The binder, a 123-residue nanobody, covers a largely helical surface of a PH domain-containing protein from Actinomycetes, where exposed hydrophobic side chains lie among charged and polar ones.

Target sequence: MADIPEEAIDNWISAVANLHDYATRDPADARAADEAVAMLWSGYGYQDAPMQVLRMFCQAIEAGYATALRDVREGRYDAEIQTWRPDLGTF

Starting nanobody sequence: QVQLQESGGGLVQAGGSLRLSCAASERIENILVIGWFRQAPGREREFLAQILGRGDGVYYAESVKDRTTISRDNAKNTVYLEMNNLNADDTGIYFCAALQISRGEGFYIGIYWGQGTQVTVSS

A model of the two together, with the target as the first chain:
Amino acid sequence: MADIPEEAIDNWISAVANLHDYATRDPADARAADEAVAMLWSGYGYQDAPMQVLRMFCQAIEAGYATALRDVREGRYDAEIQTWRPDLGTF
Amino acid sequence: QVQLQESGGGLVQAGGSLRLSCAASERIENILVIGWFRQAPGREREFLAQILGRGDGVYYAESVKDRTTISRDNAKNTVYLEMNNLNADDTGIYFCAALQISRGEGFYIGIYWGQGTQVTVSS
Repeated sequence: MADIPEEAIDNWISAVANLHDYATRDPADARAADEAVAMLWSGYGYQDAPMQVLRMFCQAIEAGYATALRDVREGRYDAEIQTWRPDLGTF
Repeated sequence: QVQLQESGGGLVQAGGSLRLSCAASERIENILVIGWFRQAPGREREFLAQILGRGDGVYYAESVKDRTTISRDNAKNTVYLEMNNLNADDTGIYFCAALQISRGEGFYIGIYWGQGTQVTVSS
């Protein structure tokens, strides 16, 4: 397999930053994913990771949080959530 | 910025225990996570344990989890590492490090390292 060019990695970093800005555009949807981010940092190798890569992963996780919260607030997946996670109670 | 200072290193006999301290310049509950790492001569730095600044989350490297404990004392702004049953492979420089995230003006993530404390295990 060919290696991914450095320019493509930089493009992904920029794209994830833009996604994070979009996903968190409503402050009510912006939520810190602190525990998940802490778990990403732990273990070998992450202490030496380039900071922009670590930031990209943190932003991606938080964009997922924000998107999921918006989906729930807007009722987009209410029927599916009742099937997937009946333990979350009434929507 | 977080400033960290390790202490408690030194010469320890094989089979003994170590108890290291990591004093932080900020309140522990304002730091996302503090971890302990070590580096033996000629080897890469290795993760040992981490503790969240808030809540109950602690996590250990599999290779040391059966003999290692990480804890914190928020009143003293200090995180501790205790490791038992030491052997020569435990010789190295032990570092604490803190991860912080700020989401205010611009997304910021920072890793802040202490200067390290030497632990030497004699046979």

Residues are numbered sequentially along each chain, not by an antibody scheme. All structures and effects on binding are computational predictions rather than measurements.

At the start, CDR1 lies against target Asp34, Ala38 and Trp41, and CDR2 against Glu35 and Met39. CDR3 reaches from Trp41 across to the helix bearing Met51 through Glu62, while framework residues meet Ser42, Gly43 and Gln47. Each mutant carries one or two replacements in the binder and is compared with the parent, the best design up to that point.

The first mutant carries Ile109Val, and its predicted affinity holds steady. The shorter CDR3 side chain still rests on target Leu54 and Arg55 but no longer reaches Met51, a contact that appears dispensable here. The starting design remains the parent.

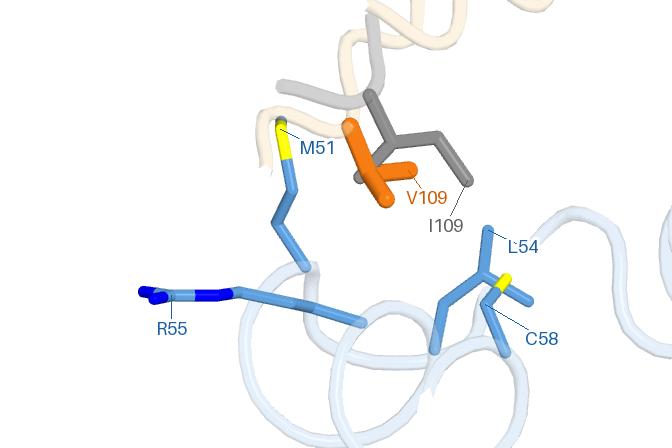
Ile109Val beside target Met51, Leu54, Arg55 and Cys58, with the old side chain gray, the new one orange and target residues blue. Throughout, dashed lines are the polar contacts of just the one model drawn; the text goes by what most predictions agree on, which may be fewer bonds.

The effect of Gln50Leu on predicted binding is neutral. In CDR2, Gln50 only grazes target Ala38, Met39 and Ser42, whereas leucine settles against Ala38. Binder Arg45 meanwhile loses its backbone hydrogen bond to target Gln47. The exchange brings no net gain and is not kept.

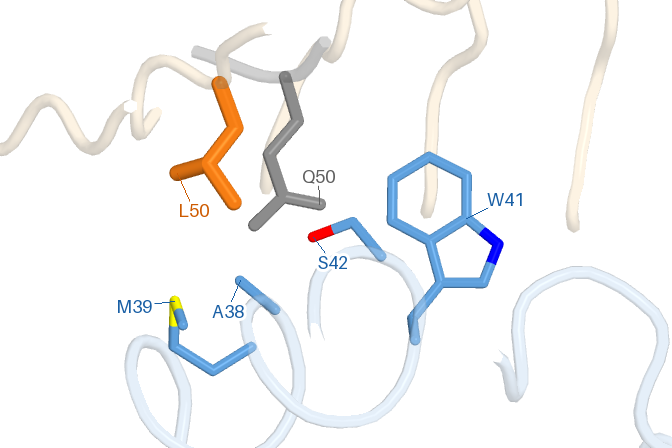
Gln50Leu with target Ala38, Met39, Trp41 and Ser42.

With Gln50Arg/Gly57Ser, the modelled hold on the target tightens. Arg50 forms a salt bridge with target Glu35 and lies along Met39 and Ser42. Ser57, also in CDR2, hydrogen bonds to Glu35, where glycine made no lasting contact. Engaging this carboxylate plausibly outweighs the framework contacts lost at target Gln47, although the replacements cannot be credited separately. This mutant becomes the parent.

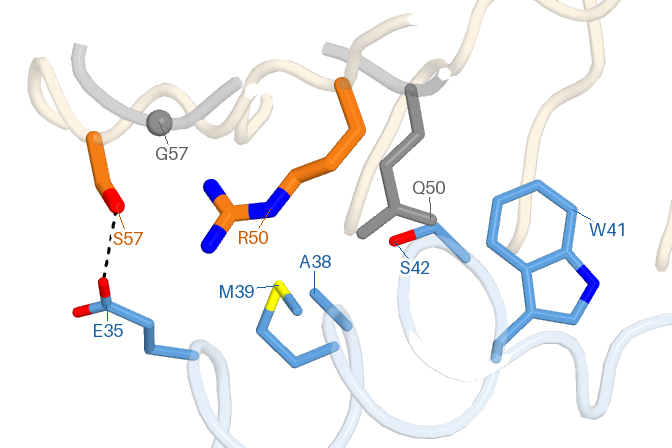
Gln50Arg/Gly57Ser with target Glu35, Ala38, Met39, Trp41 and Ser42.

Leu99Pro/Phe107Asn alters CDR3, and predicted affinity falls sharply. In the parent, Leu99 contacts target Trp41, and Phe107 spans His20, Arg55, Cys58, Gln59 and Glu62. The mutant cannot be placed reliably on the target. Proline may distort the loop and asparagine lacks a broad ring, so either could be responsible. Both are discarded.

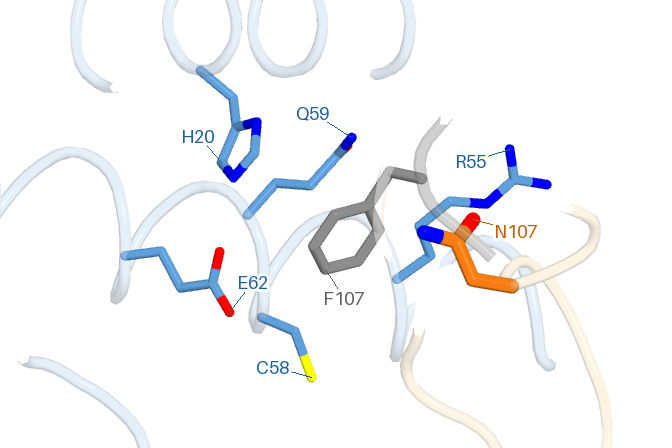
Phe107Asn, laid onto the parent's pose, with target His20, Arg55, Cys58, Gln59 and Glu62.

The computed effect of Leu99Ile is detrimental. Isoleucine still touches target Trp41, and binder Phe37 regains target Gln47, but binder Phe47 loses Gly43 and Phe107 loses Glu62. Branching nearer the backbone may shift how the nanobody sits. The parent keeps Leu99.

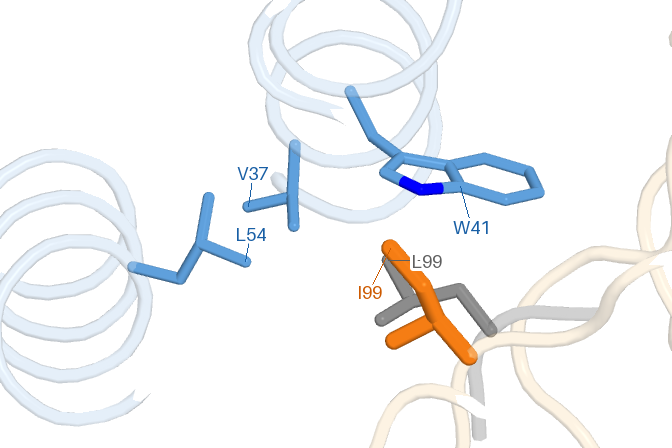
Leu99Ile with target Val37, Trp41 and Leu54.

With Val33Ala/Leu99Ser, the predicted hold loosens. Val33 in CDR1 ordinarily covers target Ala38 and joins Leu99 against Trp41. Shrinking both probably strips hydrophobic cover from the indole ring, but the mutant's position is too uncertain to show new contacts. Neither replacement is retained.

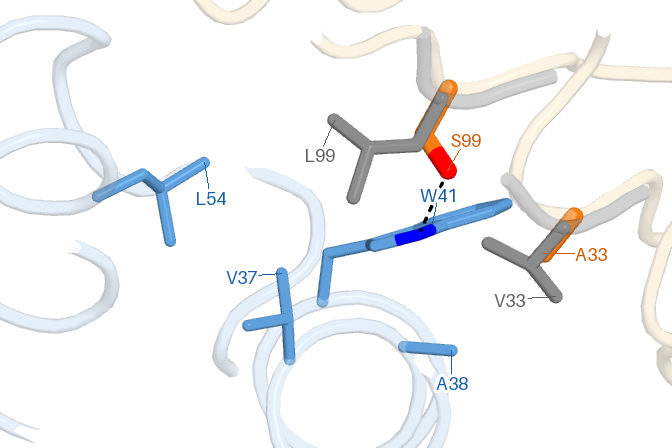
Val33Ala/Leu99Ser with target Val37, Ala38, Trp41 and Leu54.

Ala98Met leaves the expected affinity about where it was. Like alanine, methionine at this CDR3 position makes only glancing contact with target Trp41, so the added bulk seems to go unused. Binder Phe37 gains target Gln47, while Arg103 loses its salt bridge to Asp34. The parent stands.

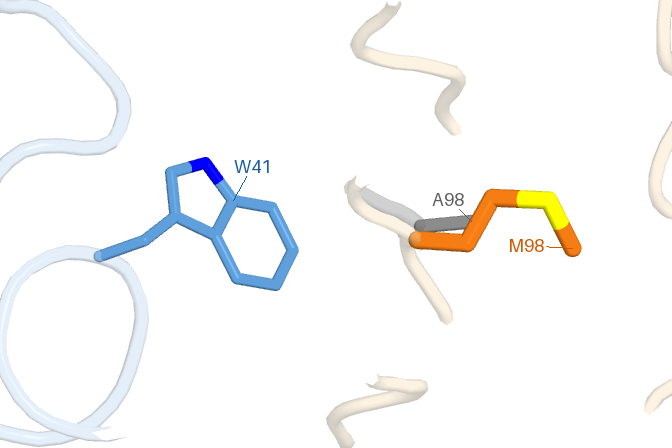
Ala98Met with target Trp41.

The effect of Ile109Val, now on the parent carrying Arg50 and Ser57, is again predicted to be neutral. Valine keeps target Met51, Leu54 and Arg55 but gives up Cys58, which binder Ile101 takes over. The patch appears to tolerate a smaller aliphatic residue, and Ile109 stays.

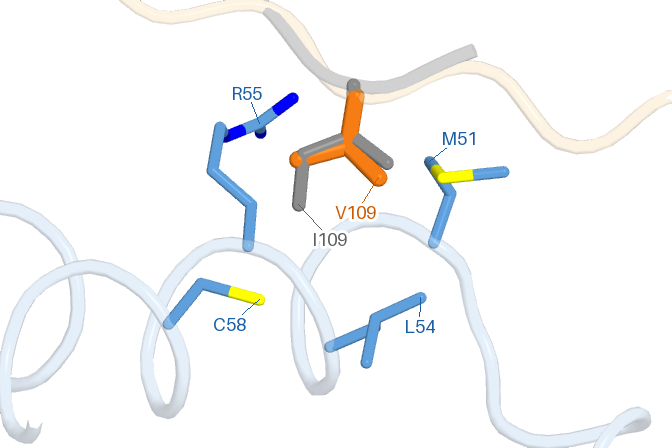
Ile109Val with target Met51, Leu54, Arg55 and Cys58.

With Leu99Tyr, the computed hold slackens. Tyrosine reaches beyond target Trp41 to Val37 and Leu54, yet binder Leu32 loses Val37, Arg50 loses Met39, and Arg45 loses the salt bridge it makes with Asp48 in the parent. The larger ring may gain its contacts by displacing other parts of the interface. It is not adopted.

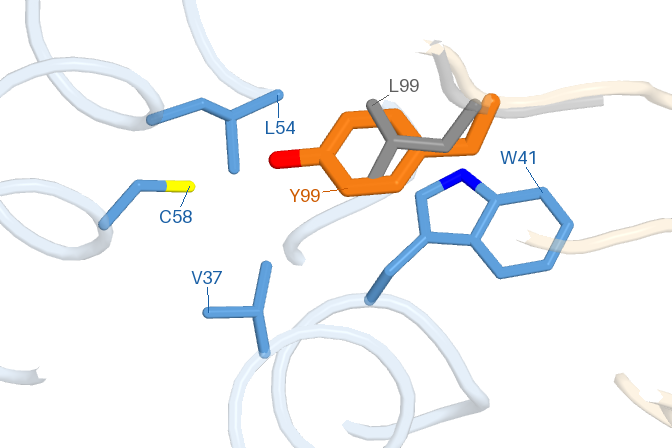
Leu99Tyr with target Val37, Trp41, Leu54 and Cys58.

Ile101Val trims a CDR3 side chain, and predicted affinity is essentially level. Ile101 merely brushes target Val37 and Glu62 in this parent, and valine brushes only Glu62, so there is probably little to lose. The parent is unchanged.

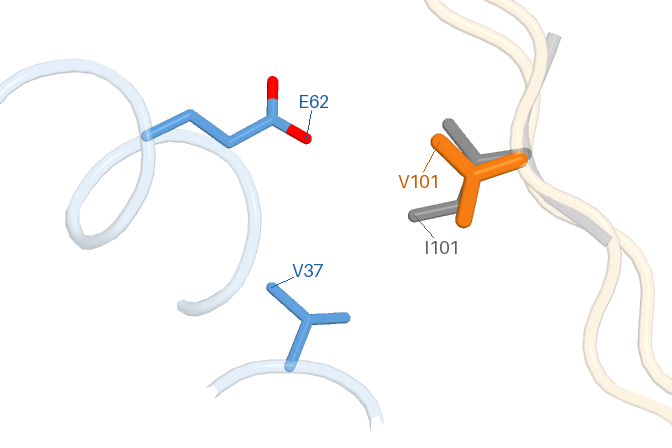
Ile101Val with target Val37 and Glu62.

The modelled effect of Arg50Lys/Leu52Ile is unfavorable. Lysine keeps the positive charge but hydrogen bonds to the backbone of target Ala38 and Met39 instead of pairing with Glu35. Ile52 only skims Glu35, which leucine lay against, and the binder's Arg45 loses its salt bridge to Asp48. Weaker engagement of Glu35 is a likely cause, with the share of each replacement unresolved. Both are dropped.

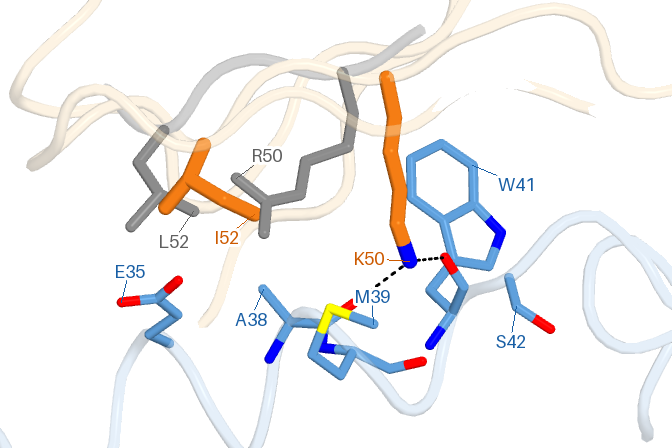
Arg50Lys/Leu52Ile with target Glu35, Ala38, Met39, Trp41 and Ser42.

With Ile109Leu, the predicted hold is unchanged. Leucine covers the same target residues, Met51, Leu54, Arg55 and Cys58, although binder Phe107 slips off Cys58. Together with the valine mutants, this suggests that exact aliphatic shape matters little here. Ile109 is kept.

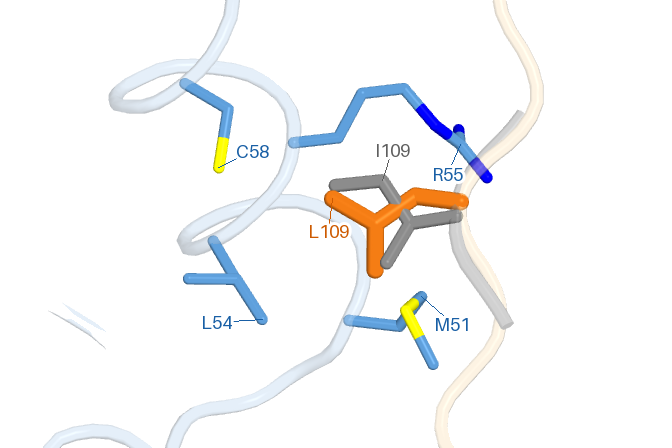
Ile109Leu with target Met51, Leu54, Arg55 and Cys58.

Phe107Tyr adds a hydroxyl group to CDR3, and predicted affinity rises. The ring leaves target Cys58 but stays against His20, Arg55, Gln59 and Glu62, and the residue now hydrogen bonds to Glu62. Tyrosine seems to suit this polar patch by combining a flat surface with a donor for the carboxylate. The mutant becomes the parent.

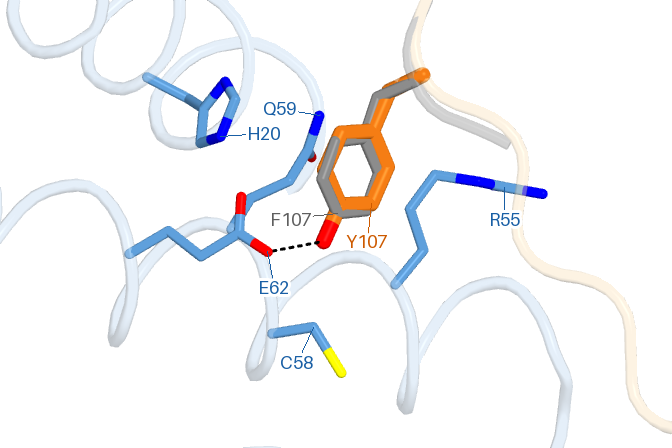
Phe107Tyr with target His20, Arg55, Cys58, Gln59 and Glu62.

The effect of Ala98Tyr/Tyr107Leu on computed binding is detrimental. Tyr98 remains as marginal to target Trp41 as alanine was. Leu107 retains only Gln59, giving up His20, Arg55 and the hydrogen bond to Glu62. The contacts point toward position 107, though a cost from the bulky Tyr98 cannot be excluded. The pair is set aside.

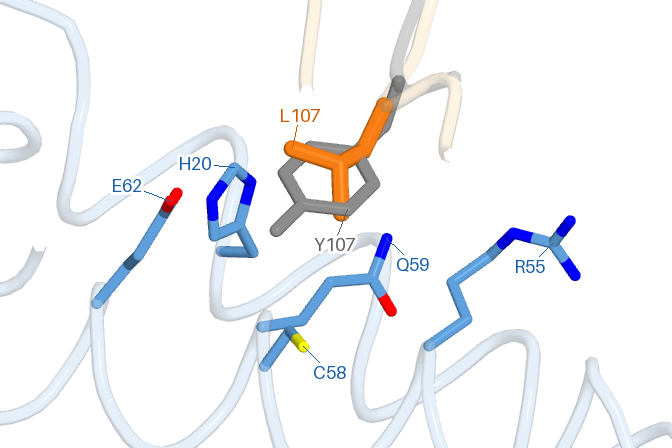
Tyr107Leu with target His20, Arg55, Cys58, Gln59 and Glu62.

With Ile111Gln, the predicted hold tightens. Isoleucine, late in CDR3, offers only nonpolar contact to target Trp41 and Met51. Glutamine preserves these contacts, extends to Gln47, and hydrogen bonds to both Trp41 and the Gln47 backbone. Its amide probably satisfies polar groups at the edge of the hydrophobic patch. Gln111 is carried forward in the new parent.

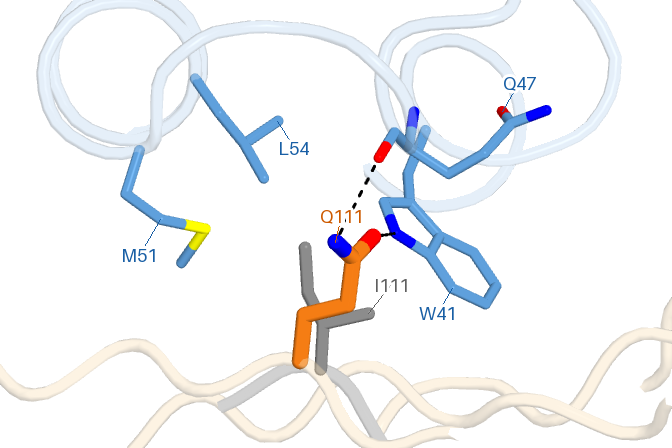
Ile111Gln with target Trp41, Gln47, Met51 and Leu54.

Arg50Leu/Leu52Arg moves a positive charge along CDR2, and the expected affinity drops steeply. Leu50 makes scant contact with target Ala38 and Ser42, and the links from this position to Glu35 and Met39 disappear. Arg52 forms salt bridges with Asp34 and Glu35, but these apparently do not replace what Arg50 and Leu52 supplied together. The parent is retained.

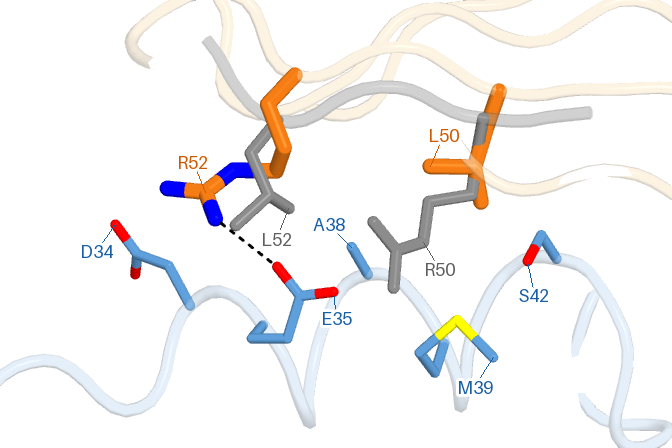
Arg50Leu/Leu52Arg with target Asp34, Glu35, Ala38, Met39 and Ser42.

The predicted effect of Leu32Lys/Tyr107Trp is unfavorable. Trp107 keeps tyrosine's contacts, adds target Cys58 and hydrogen bonds to His20 as well as Glu62. Lys32 in CDR1 pairs with target Asp34 but abandons Val37 and Ala38, while binder Arg103 loses Ala30 and its own salt bridge to Asp34. Lysine may be competing with Arg103 at the cost of hydrophobic contact, but tryptophan is not tested alone. Neither is kept.

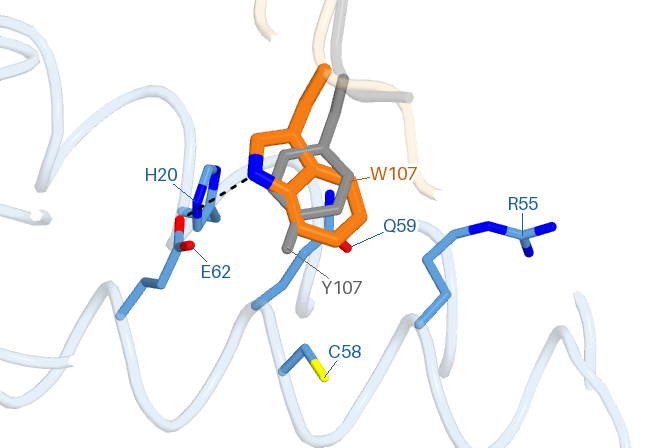
Tyr107Trp with target His20, Arg55, Cys58, Gln59 and Glu62.

With Arg54Asp/Gly110Tyr, the modelled hold loosens greatly. Arg54 in CDR2 sits near the like charge of target Arg31 but forms a salt bridge with Asp34, and Gly110 in CDR3 hardly meets Met51. No dependable binding arrangement emerges for the mutant. Aspartate could repel Asp34, or tyrosine could crowd a loop position suited to glycine. The parent stands.

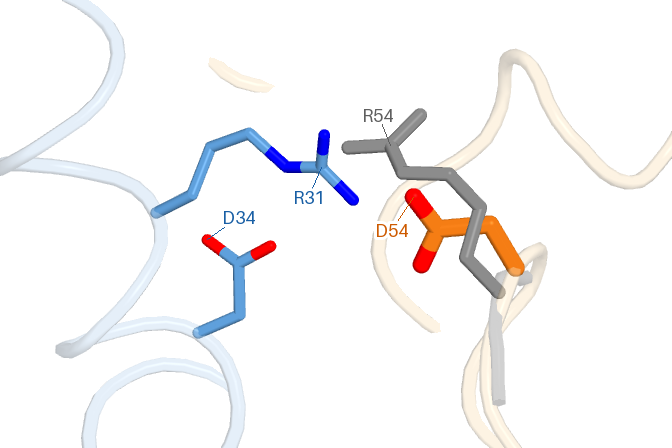
Arg54Asp, laid onto the parent's pose, with target Arg31 and Asp34.

Ala97Ile enlarges a residue at the base of CDR3, and predicted affinity falls. Isoleucine contacts target Trp41 as alanine does, but binder Gln111 no longer lies against that ring and Phe47 loses target Gly43. The extra bulk probably crowds its neighbors, and Ala97 is retained.

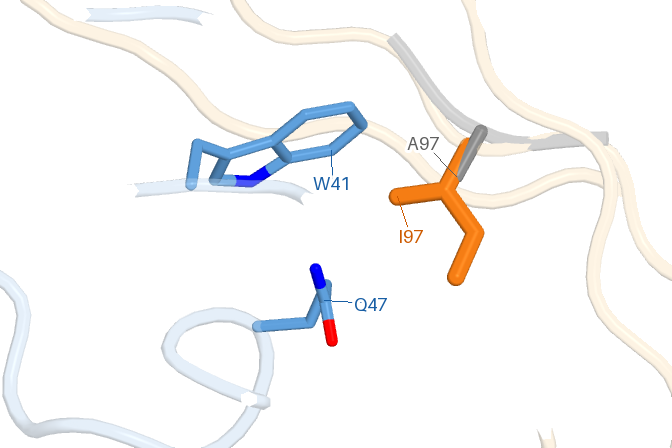
Ala97Ile with target Trp41 and Gln47.

The best design overall carries Gln50Arg/Gly57Ser/Phe107Tyr/Ile111Gln. It is predicted to bind far better than the starting nanobody, with moderate confidence in the modelled interface.

Final sequence: QVQLQESGGGLVQAGGSLRLSCAASERIENILVIGWFRQAPGREREFLARILGRGDSVYYAESVKDRTTISRDNAKNTVYLEMNNLNADDTGIYFCAALQISRGEGYYIGQYWGQGTQVTVSS

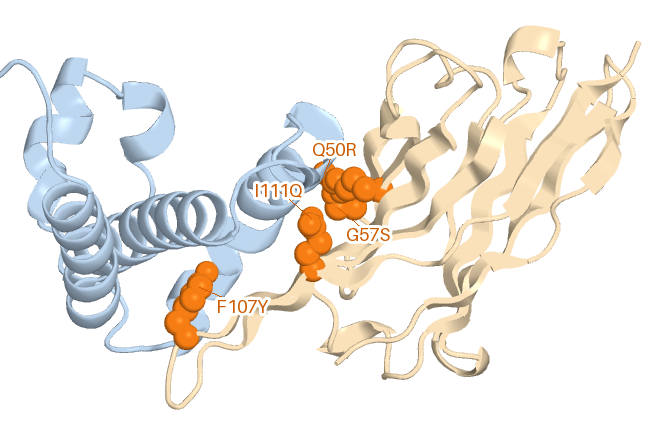
The final complex, with the target pale blue, the binder pale orange and side chains that differ from the start as orange spheres.

The predictions favor a binder that fits closely around target Trp41, using Val33, Phe37, a small Ala97 and Leu99, with Gln111 supplying hydrogen bonds at the edge. Beside this core, target Met51, Leu54 and the stem of Arg55 accept isoleucine, valine or leucine at binder position 109, and Leu32 covers target Val37 and Ala38. The acidic residues are best served by well-placed cations and hydroxyls: binder Arg50 and Ser57 for Glu35, with Leu52 alongside, Arg54 and Arg103 for Asp34, and Tyr107 for Glu62, its ring lying across His20, Arg55 and Gln59.

The predictions disfavor enlarging position 97 or reshaping position 99, even when this adds contacts. On the less direct evidence of double mutants, they also disfavor removing the ring at 107, giving up Arg50, putting a charge in place of Leu32 or Leu52, and combining an acid at 54 with bulk at 110. The modest replacements tried alone at positions 98 and 101 offer no predicted gain.